# Reshaping a nanobody against Arabidopsis BUB3.3

A tryptophan flanked by acidic residues marks this site on the mitotic checkpoint protein BUB3.3 of Arabidopsis thaliana. The binder is a 121-residue nanobody, numbered sequentially along its chain rather than by an antibody scheme. All structures and binding changes here are computed, and none is confirmed by measurement.

Target sequence: MSGDRLEFENPIEDAVSRLRFSPQSNNLLVASWDSYLRLYDVESSSLSLELNSQAALLDCCFENESTSFTSGSDGFIRRYDLNAGTVDTIGRHDDISTSIVYSYEKGEVISTGFDEKIKFWDTRQRESLVFSTDAGGAVGCVTVSGNNLVVCVDASMHIYDLRNLDEAFQSYASQVEVPIRCITSVPYSRGYAVGSVDGRVAVDFPNTSCSSEIKYSFRCHPKSRNGRLDGVCINAIEFSPCGSGTFVTGDNEGYVISWNAKSRRRLNELPRYSNSIASLAFDHTGELLAIASSHTYQDAKEKEEAPQVFIHRL

Starting binder: QVQLQESGGGLVQPGGSLRLSCAASGFTFSSYAMSWVRQAPGEGREWVSSISWSGGSTYYADSVKGRFTIARDNVKNTLYLLMDSLKSDDTAVYYCAKHKYGLPWSRFDYWGQGTQVTVSS

Predicted structure:
Amino acid sequence: MSGDRLEFENPIEDAVSRLRFSPQSNNLLVASWDSYLRLYDVESSSLSLELNSQAALLDCCFENESTSFTSGSDGFIRRYDLNAGTVDTIGRHDDISTSIVYSYEKGEVISTGFDEKIKFWDTRQRESLVFSTDAGGAVGCVTVSGNNLVVCVDASMHIYDLRNLDEAFQSYASQVEVPIRCITSVPYSRGYAVGSVDGRVAVDFPNTSCSSEIKYSFRCHPKSRNGRLDGVCINAIEFSPCGSGTFVTGDNEGYVISWNAKSRRRLNELPRYSNSIASLAFDHTGELLAIASSHTYQDAKEKEEAPQVFIHRL
Amino acid sequence: QVQLQESGGGLVQPGGSLRLSCAASGFTFSSYAMSWVRQAPGEGREWVSSISWSGGSTYYADSVKGRFTIARDNVKNTLYLLMDSLKSDDTAVYYCAKHKYGLPWSRFDYWGQGTQVTVSS
């Protein structure tokens, strides 16, 4: 296992669902099924705050250094004042809310849930649901980049234009042809990288007219490796912010692997972690990688050893 | 205090139907996923069915799929299991179980006392 293990005042007692670095600092959010949202200052190696809720937290995001949000198993969307150390609810899905992201372009919080809705919340207005639309099916994962919101339903990307939400989403079939487990935006293009439930990565370019933007896919564990690594779910995929084309994948067998999307090469593999890799996050400089070694409840083969969070210096 | 009270069990012939109920109190029922779990004589507990906090997502063991229907009434704080086309293999004590969270795959934290279902011919 690589990196420095984080320690918390209240030990993590259930799955880590999401790690998020602040876009401006080395503050790290840790969302857990144990109902705590934790804020860790990685620069000072200290826990800044732990806020308990009444539900498993399934995703989190920063608005800014003082405000964050979670989605939860009870469908509530919660707003956290990170300076005051308080939490309140701003709204609710009609079932479990699985994903939450912040759109800096729109200044809005975007959540998805098992009610098959995408809901938009305006942080400048109290308890303000400003828009709701159909996701087109059960959402597996979400990303936002500029004016595009991408919601993954089975093997398809449902792409919404945030400037024109009244129009129907555009459906784009991913090369993986099986359910998409994770998605991230390619930072230097209009592309998206996806990881599948069966261990594949695809880099796709919906609606590209650029002939140099050629989609491709590969398996994270080639068949020449032991056959028991076939079909290992890719739980996390994240690009380094530094623009080199480096991205990392984390899977259900505890492997963290780095790749280069431009050269299409495998770069490095960290020593195997004890649990699945539930989440990965780069800090805003690309010098730090946060790694959650934790079960995800998404695969029956997962080990359920104590969840741990590591900071790996690159 | 969390309390789960099952009712509606009994003796029924193969092919018959029963409706189990579980009255819930002592917690905010509408915030938690619920399940039915059964235990046949001399066997371990077998998961039967689960339902999300809203009732919008339901799940069934392969052995009961198509024959059993789980439902909940969040106004009456009651969980139901409608059992159709009963077989002798369905003979068991049926337990109502509360999940720790609103998710139907999370761990259980409280159980009812159970109700006996006997399918006999």

At the start, the binder's CDR3 residues Y101, L103 and W105 surround that tryptophan, target W33, while R107 forms salt bridges with target D14 and E304. In CDR2, S52, S54 and S57 hydrogen-bond to target D95, with binder W53 lying alongside.

## Round 1: L103→M

The variant with L103→M in CDR3 shows greatly improved predicted binding. Leucine lies against target W33, L58, S73 and I96. Methionine keeps W33 and I96 and exchanges the others for A56.

Nearby, binder K100 gains a salt bridge to target D14, W105 reaches target I96, and the R107 backbone hydrogen-bonds to target Q298. The flexible, unbranched side chain may let the loop settle more comfortably. The swap carries forward.

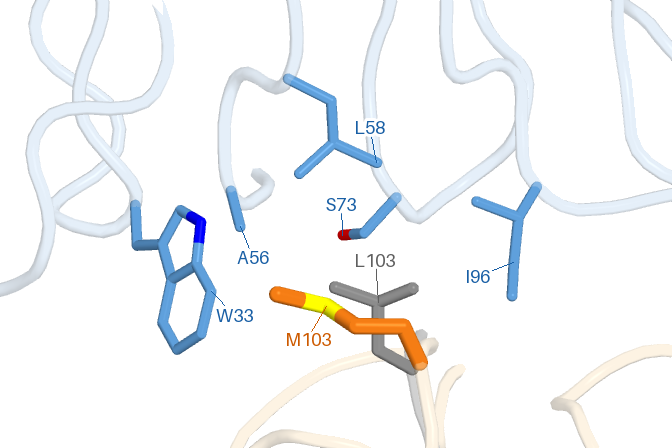
L103→M is shown with the old side chain in gray, the new one in orange, and target W33, A56, L58, S73 and I96 in blue. The close-ups each come from a single predicted structure, whose polar contacts are dashed; the text goes by what most predictions agree on, which may be fewer bonds.

## Round 2: H99→L, K100→S, M103→L

These CDR3 swaps, compared with the best design so far, are predicted to reduce affinity sharply. Beforehand, H99 has no stable target contact, K100 pairs with target D14, and M103 meets target W33, A56 and I96.

The variant cannot be placed reliably, so its contacts are unknown. Removing a charge and restoring leucine may both hurt, but neither is isolated here. The swaps are dropped.

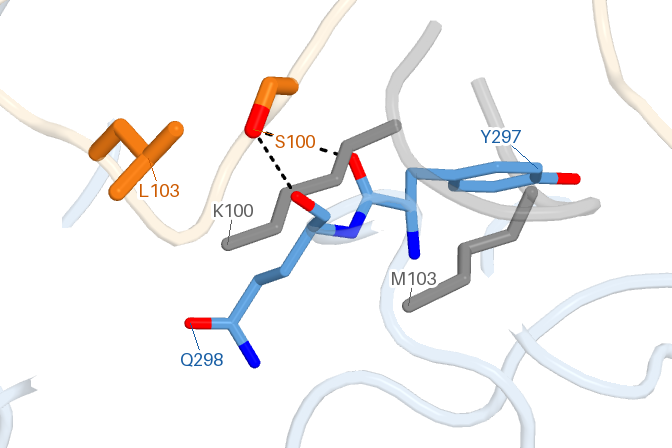
M103→L and K100→S appear near target Y297 and Q298, with the old binder laid onto the new pose.

## Round 3: K100→S, G102→A, M103→L

The computed binding call for this CDR3 trio is a large loss. G102 previously grazes target S73 and I96, and alanine could crowd that spot or restrict the backbone, but no dependable pose emerges to check this. The two swaps shared with round 2 could equally be responsible. Nothing carries forward.

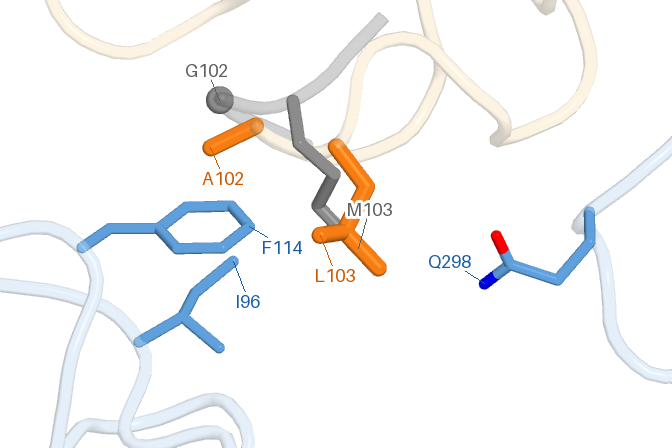
M103→L and G102→A appear with target I96, F114 and Q298, the old binder overlaid on the new pose.

## Round 4: Y32→F, Y59→F, S106→A

Removing a hydroxyl from each CDR in this way is likely an improvement in modelled binding. Binder position 59 goes from brushing target F114 to resting against it. Position 32 has no lasting contact either way, while 106 keeps a faint touch on target W33 and loses one on Q298.

Better nonpolar contact with target F114 is a plausible cause, though the swaps are not tested separately. All three are kept.

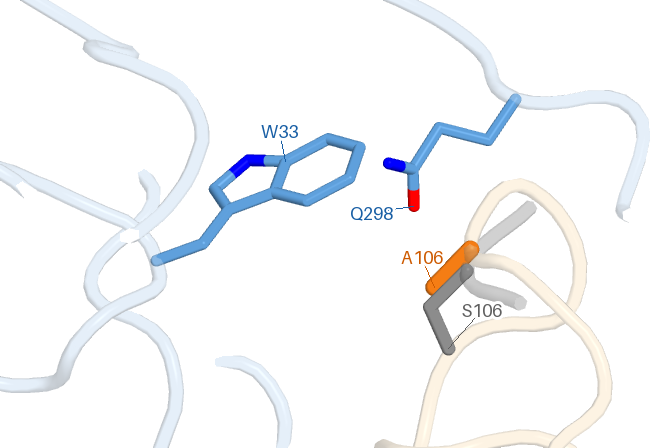
S106→A is shown beside target W33 and Q298.

## Round 5: F32→Y, S57→T, M103→V

Relative to the best design so far, the binder carrying these swaps shows a predicted loss of affinity. In CDR2, T57 preserves the hydrogen bonds to target D95 and adds contact with F114. Binder V103 keeps target W33 and I96 but trades A56 for S73, and position 32 stays unengaged.

Short, branched valine may fill the space less well than methionine, although its share of the loss is unknown. The round 4 design stands.

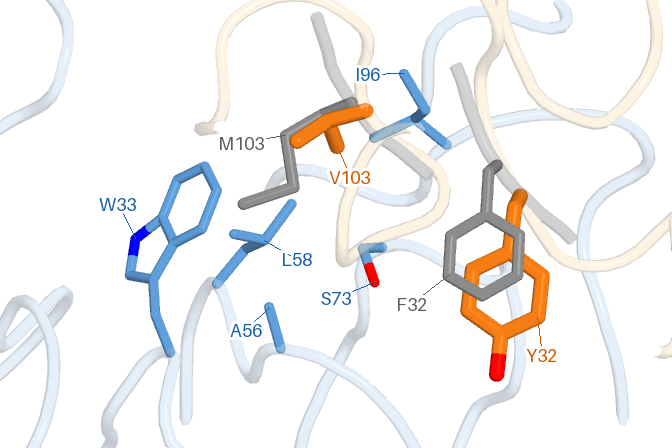
M103→V and F32→Y are shown with target W33, A56, L58, S73 and I96.

## Round 6: H99→Y

The H99→Y variant shows much weaker computed binding. Neither residue at this early CDR3 position holds a target contact. Yet neighboring K100 loses its salt bridge to target D14, even as M103 gains target L58 and S73.

This lone swap suggests an indirect effect, with the larger ring perhaps altering the loop's shape. Histidine stays.

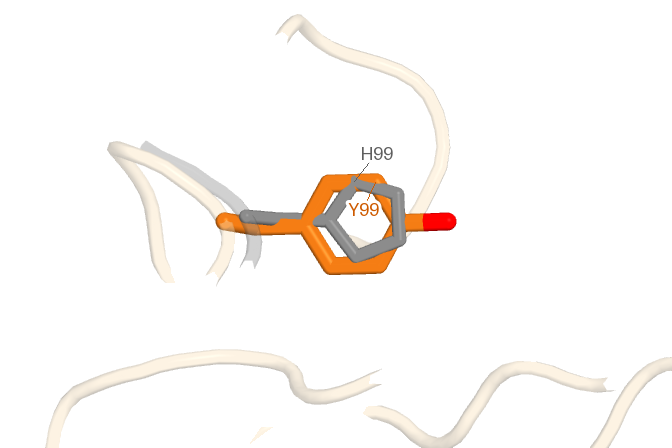
H99→Y is shown with no target residue close enough to draw.

## Round 7: F32→Y, F59→W, M103→I

This set is predicted to reduce affinity compared with the best design so far. W59 meets target F114 as phenylalanine does, and Y32 makes no stable contact. I103 retains target W33 and I96 while replacing A56 with L58 and S73.

CDR2 also rearranges. S57 leaves target D95 for the F114 backbone, W53 and S54 add hydrogen bonds to D95, and W53 loses target R92. These mixed exchanges point to no single cause, and the set is discarded.

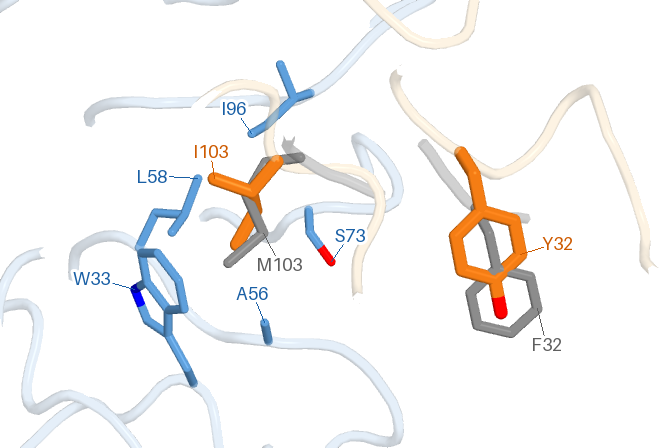
M103→I and F32→Y appear with target W33, A56, L58, S73 and I96.

## Round 8: F32→Y, T58→K, M103→I

The predicted binding call for these swaps is a loss. Neither position 32 nor CDR2 position 58 engages the target before or after. I103 contacts target W33, L58 and S73, giving up A56 and leaving I96 to binder P104.

S57 again moves from target D95 to the F114 backbone and W53 loses target R92, while the G56 backbone picks up D95. The resemblance to round 7 suggests that the shared swaps shift CDR2. None is kept.

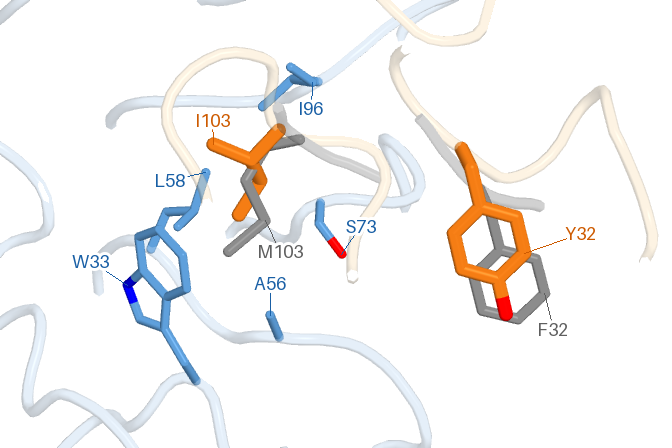
Target W33, A56, L58, S73 and I96 are drawn with M103→I and F32→Y.

## Round 9: F27→G, F32→Y, G56→K

This combination is likely an improvement in predicted binding. In CDR2, G56 only skims target D95, whereas K56 lies against D115. Lysine plausibly suits this acidic patch, though no salt bridge appears.

W53 trades target R92 for I96, and S54 exchanges a hydrogen bond to target D94 for another to D95. S57 gains one to the target F114 backbone as its own backbone releases D95. The CDR1 swaps make no stable contacts but could contribute indirectly. All three carry forward.

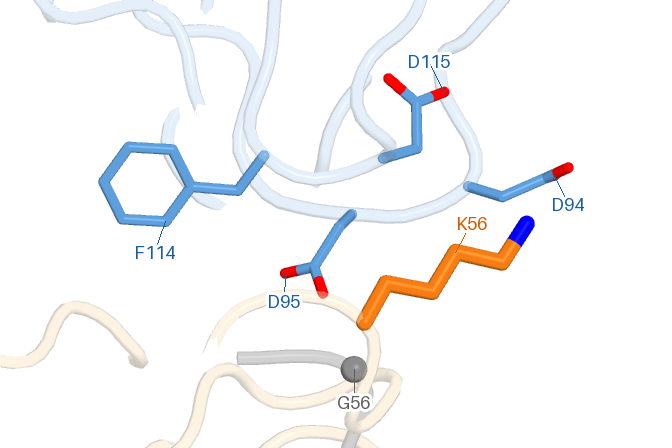
G56→K is shown with target D94, D95, F114 and D115.

## Round 10: G55→R, F59→S

Against the best design so far, the binder carrying this CDR2 pair shows a large loss of modelled affinity. Beforehand, G55 lightly touches target D95 and F59 leans on F114. Afterward there is no trustworthy pose.

Serine removes an aromatic surface, and arginine may strain a turn that needs glycine. Either could outweigh any attraction to the nearby acids. Both are dropped.

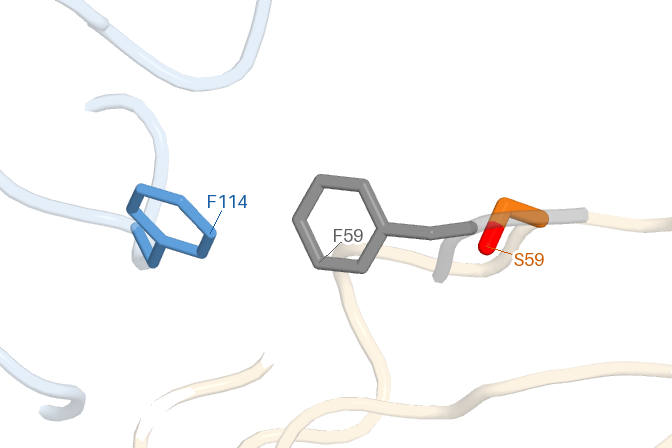
F59→S is shown with target F114.

## Round 11: G27→F, S31→D, K56→G

This variant shows slightly reduced binding in the prediction. G56 gives up target D115 for a glancing touch on D95. W53 returns from target I96 to R92, S57 returns from target F114 to D95, and the S54 backbone releases D95.

CDR1 positions 27 and 31 remain unengaged. The result fits a benefit from K56, G27 or both, though the added aspartate may also matter. The round 9 design stands.

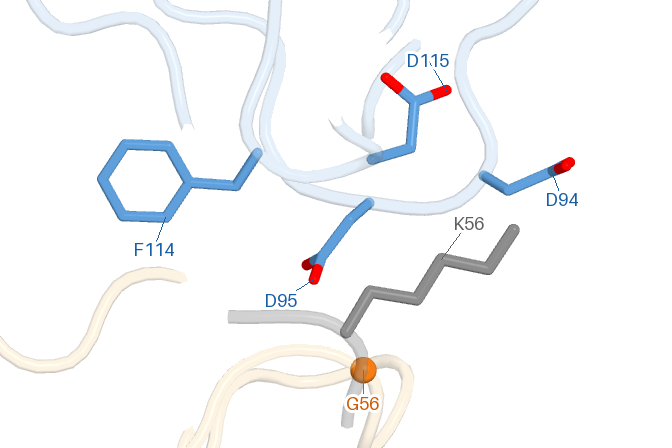
K56→G appears beside target D94, D95, F114 and D115.

## Round 12: M103→I, R107→K

These CDR3 swaps are predicted to enhance affinity slightly over the best design so far. M103, by now against target W33, A56 and L58, becomes an isoleucine against W33 and S73. K107 keeps the salt bridge to target E304 and lies along Y297 and E304, but loses arginine's links to D14 and Q298. W105 loses target L58 and Q298.

The contacts do not readily explain the gain. Since I103 also features in the losses of rounds 7 and 8, its value may depend on the surrounding sequence. Both swaps are kept.

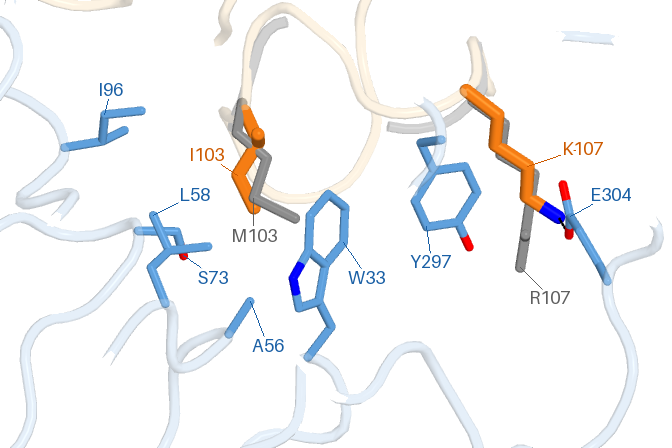
M103→I and R107→K are shown with target W33, A56, L58, S73, I96, Y297 and E304.

## Round 13: W53→R, I103→M

The computed binding call for this pair is a loss. In CDR2, R53 retains the hydrogen bond to the target S73 backbone and contact with D95 and I96, but loses D74, D94 and a hydrogen bond to D95.

M103 adds target L58 and I96, and K100 bridges to target D14 and E304. Meanwhile Y101 loses its bond to target S73, and W105 trades target Y297 for L58. Tryptophan's broad ring may serve this acidic surface better than a positive charge, though that swap is not isolated. Neither is kept.

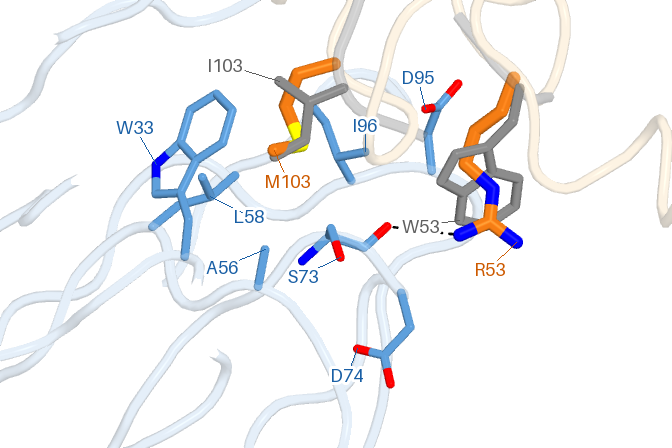
W53→R and I103→M appear with target W33, A56, L58, S73, D74, D95 and I96.

## Round 14: G27→F, K107→R

Restoring these starting residues is likely a slight setback for predicted binding. R107 keeps lysine's contacts with target Y297 and E304 and adds a hydrogen bond to Y297, while position 27 stays unengaged, so the contacts leave the result unexplained. G27→F also accompanies the slight loss in round 11, hinting at a mild preference for glycine. Both swaps are dropped.

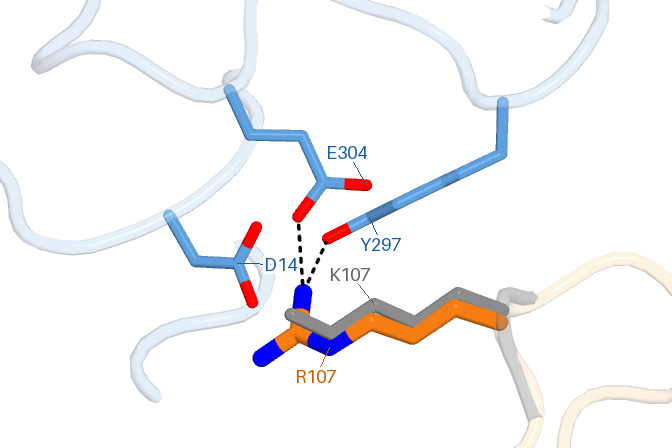
K107→R is shown with target D14, Y297 and E304.

## The resulting design

The round 12 design is the overall best, with a confidently modelled interface and far better predicted binding than the start. It carries F27→G, G56→K, Y59→F, L103→I, S106→A and R107→K.

Final binder: QVQLQESGGGLVQPGGSLRLSCAASGGTFSSYAMSWVRQAPGEGREWVSSISWSGKSTFYADSVKGRFTIARDNVKNTLYLLMDSLKSDDTAVYYCAKHKYGIPWAKFDYWGQGTQVTVSS

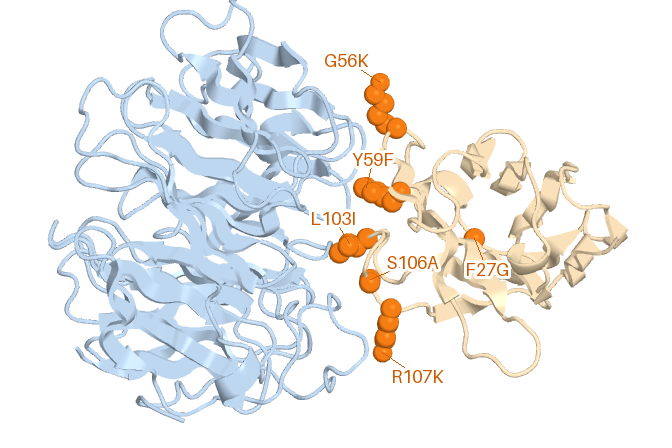
The whole final complex shows the target in pale blue, the binder in pale orange, and side chains that differ from the start as orange spheres.

## What this target wants

The predictions favor a largely nonpolar CDR3 surface around target W33, built from Y101, W105, A106 and a hydrophobic residue at 103. Methionine clearly beats leucine there in the starting sequence, while isoleucine serves alongside K107. At the edge, Y101 hydrogen-bonds to target D14, and a positive side chain at 107 pairs with target E304.

In CDR2, the favored design offers the S52 and S54 hydroxyls to target D95, with the broad W53 ring beside them. S57 and F59 join CDR3's P104 and W105 around target F114, and K56 reaches acidic target D115 and E116.

The predictions argue most directly against H99→Y, despite that position's lack of target contact. They also disfavor the combinations containing K100→S with M103→L, G55→R with F59→S, M103→V, or W53→R. Positive charge appears to suit this acidic site only where aromatic contacts and loop shape are preserved.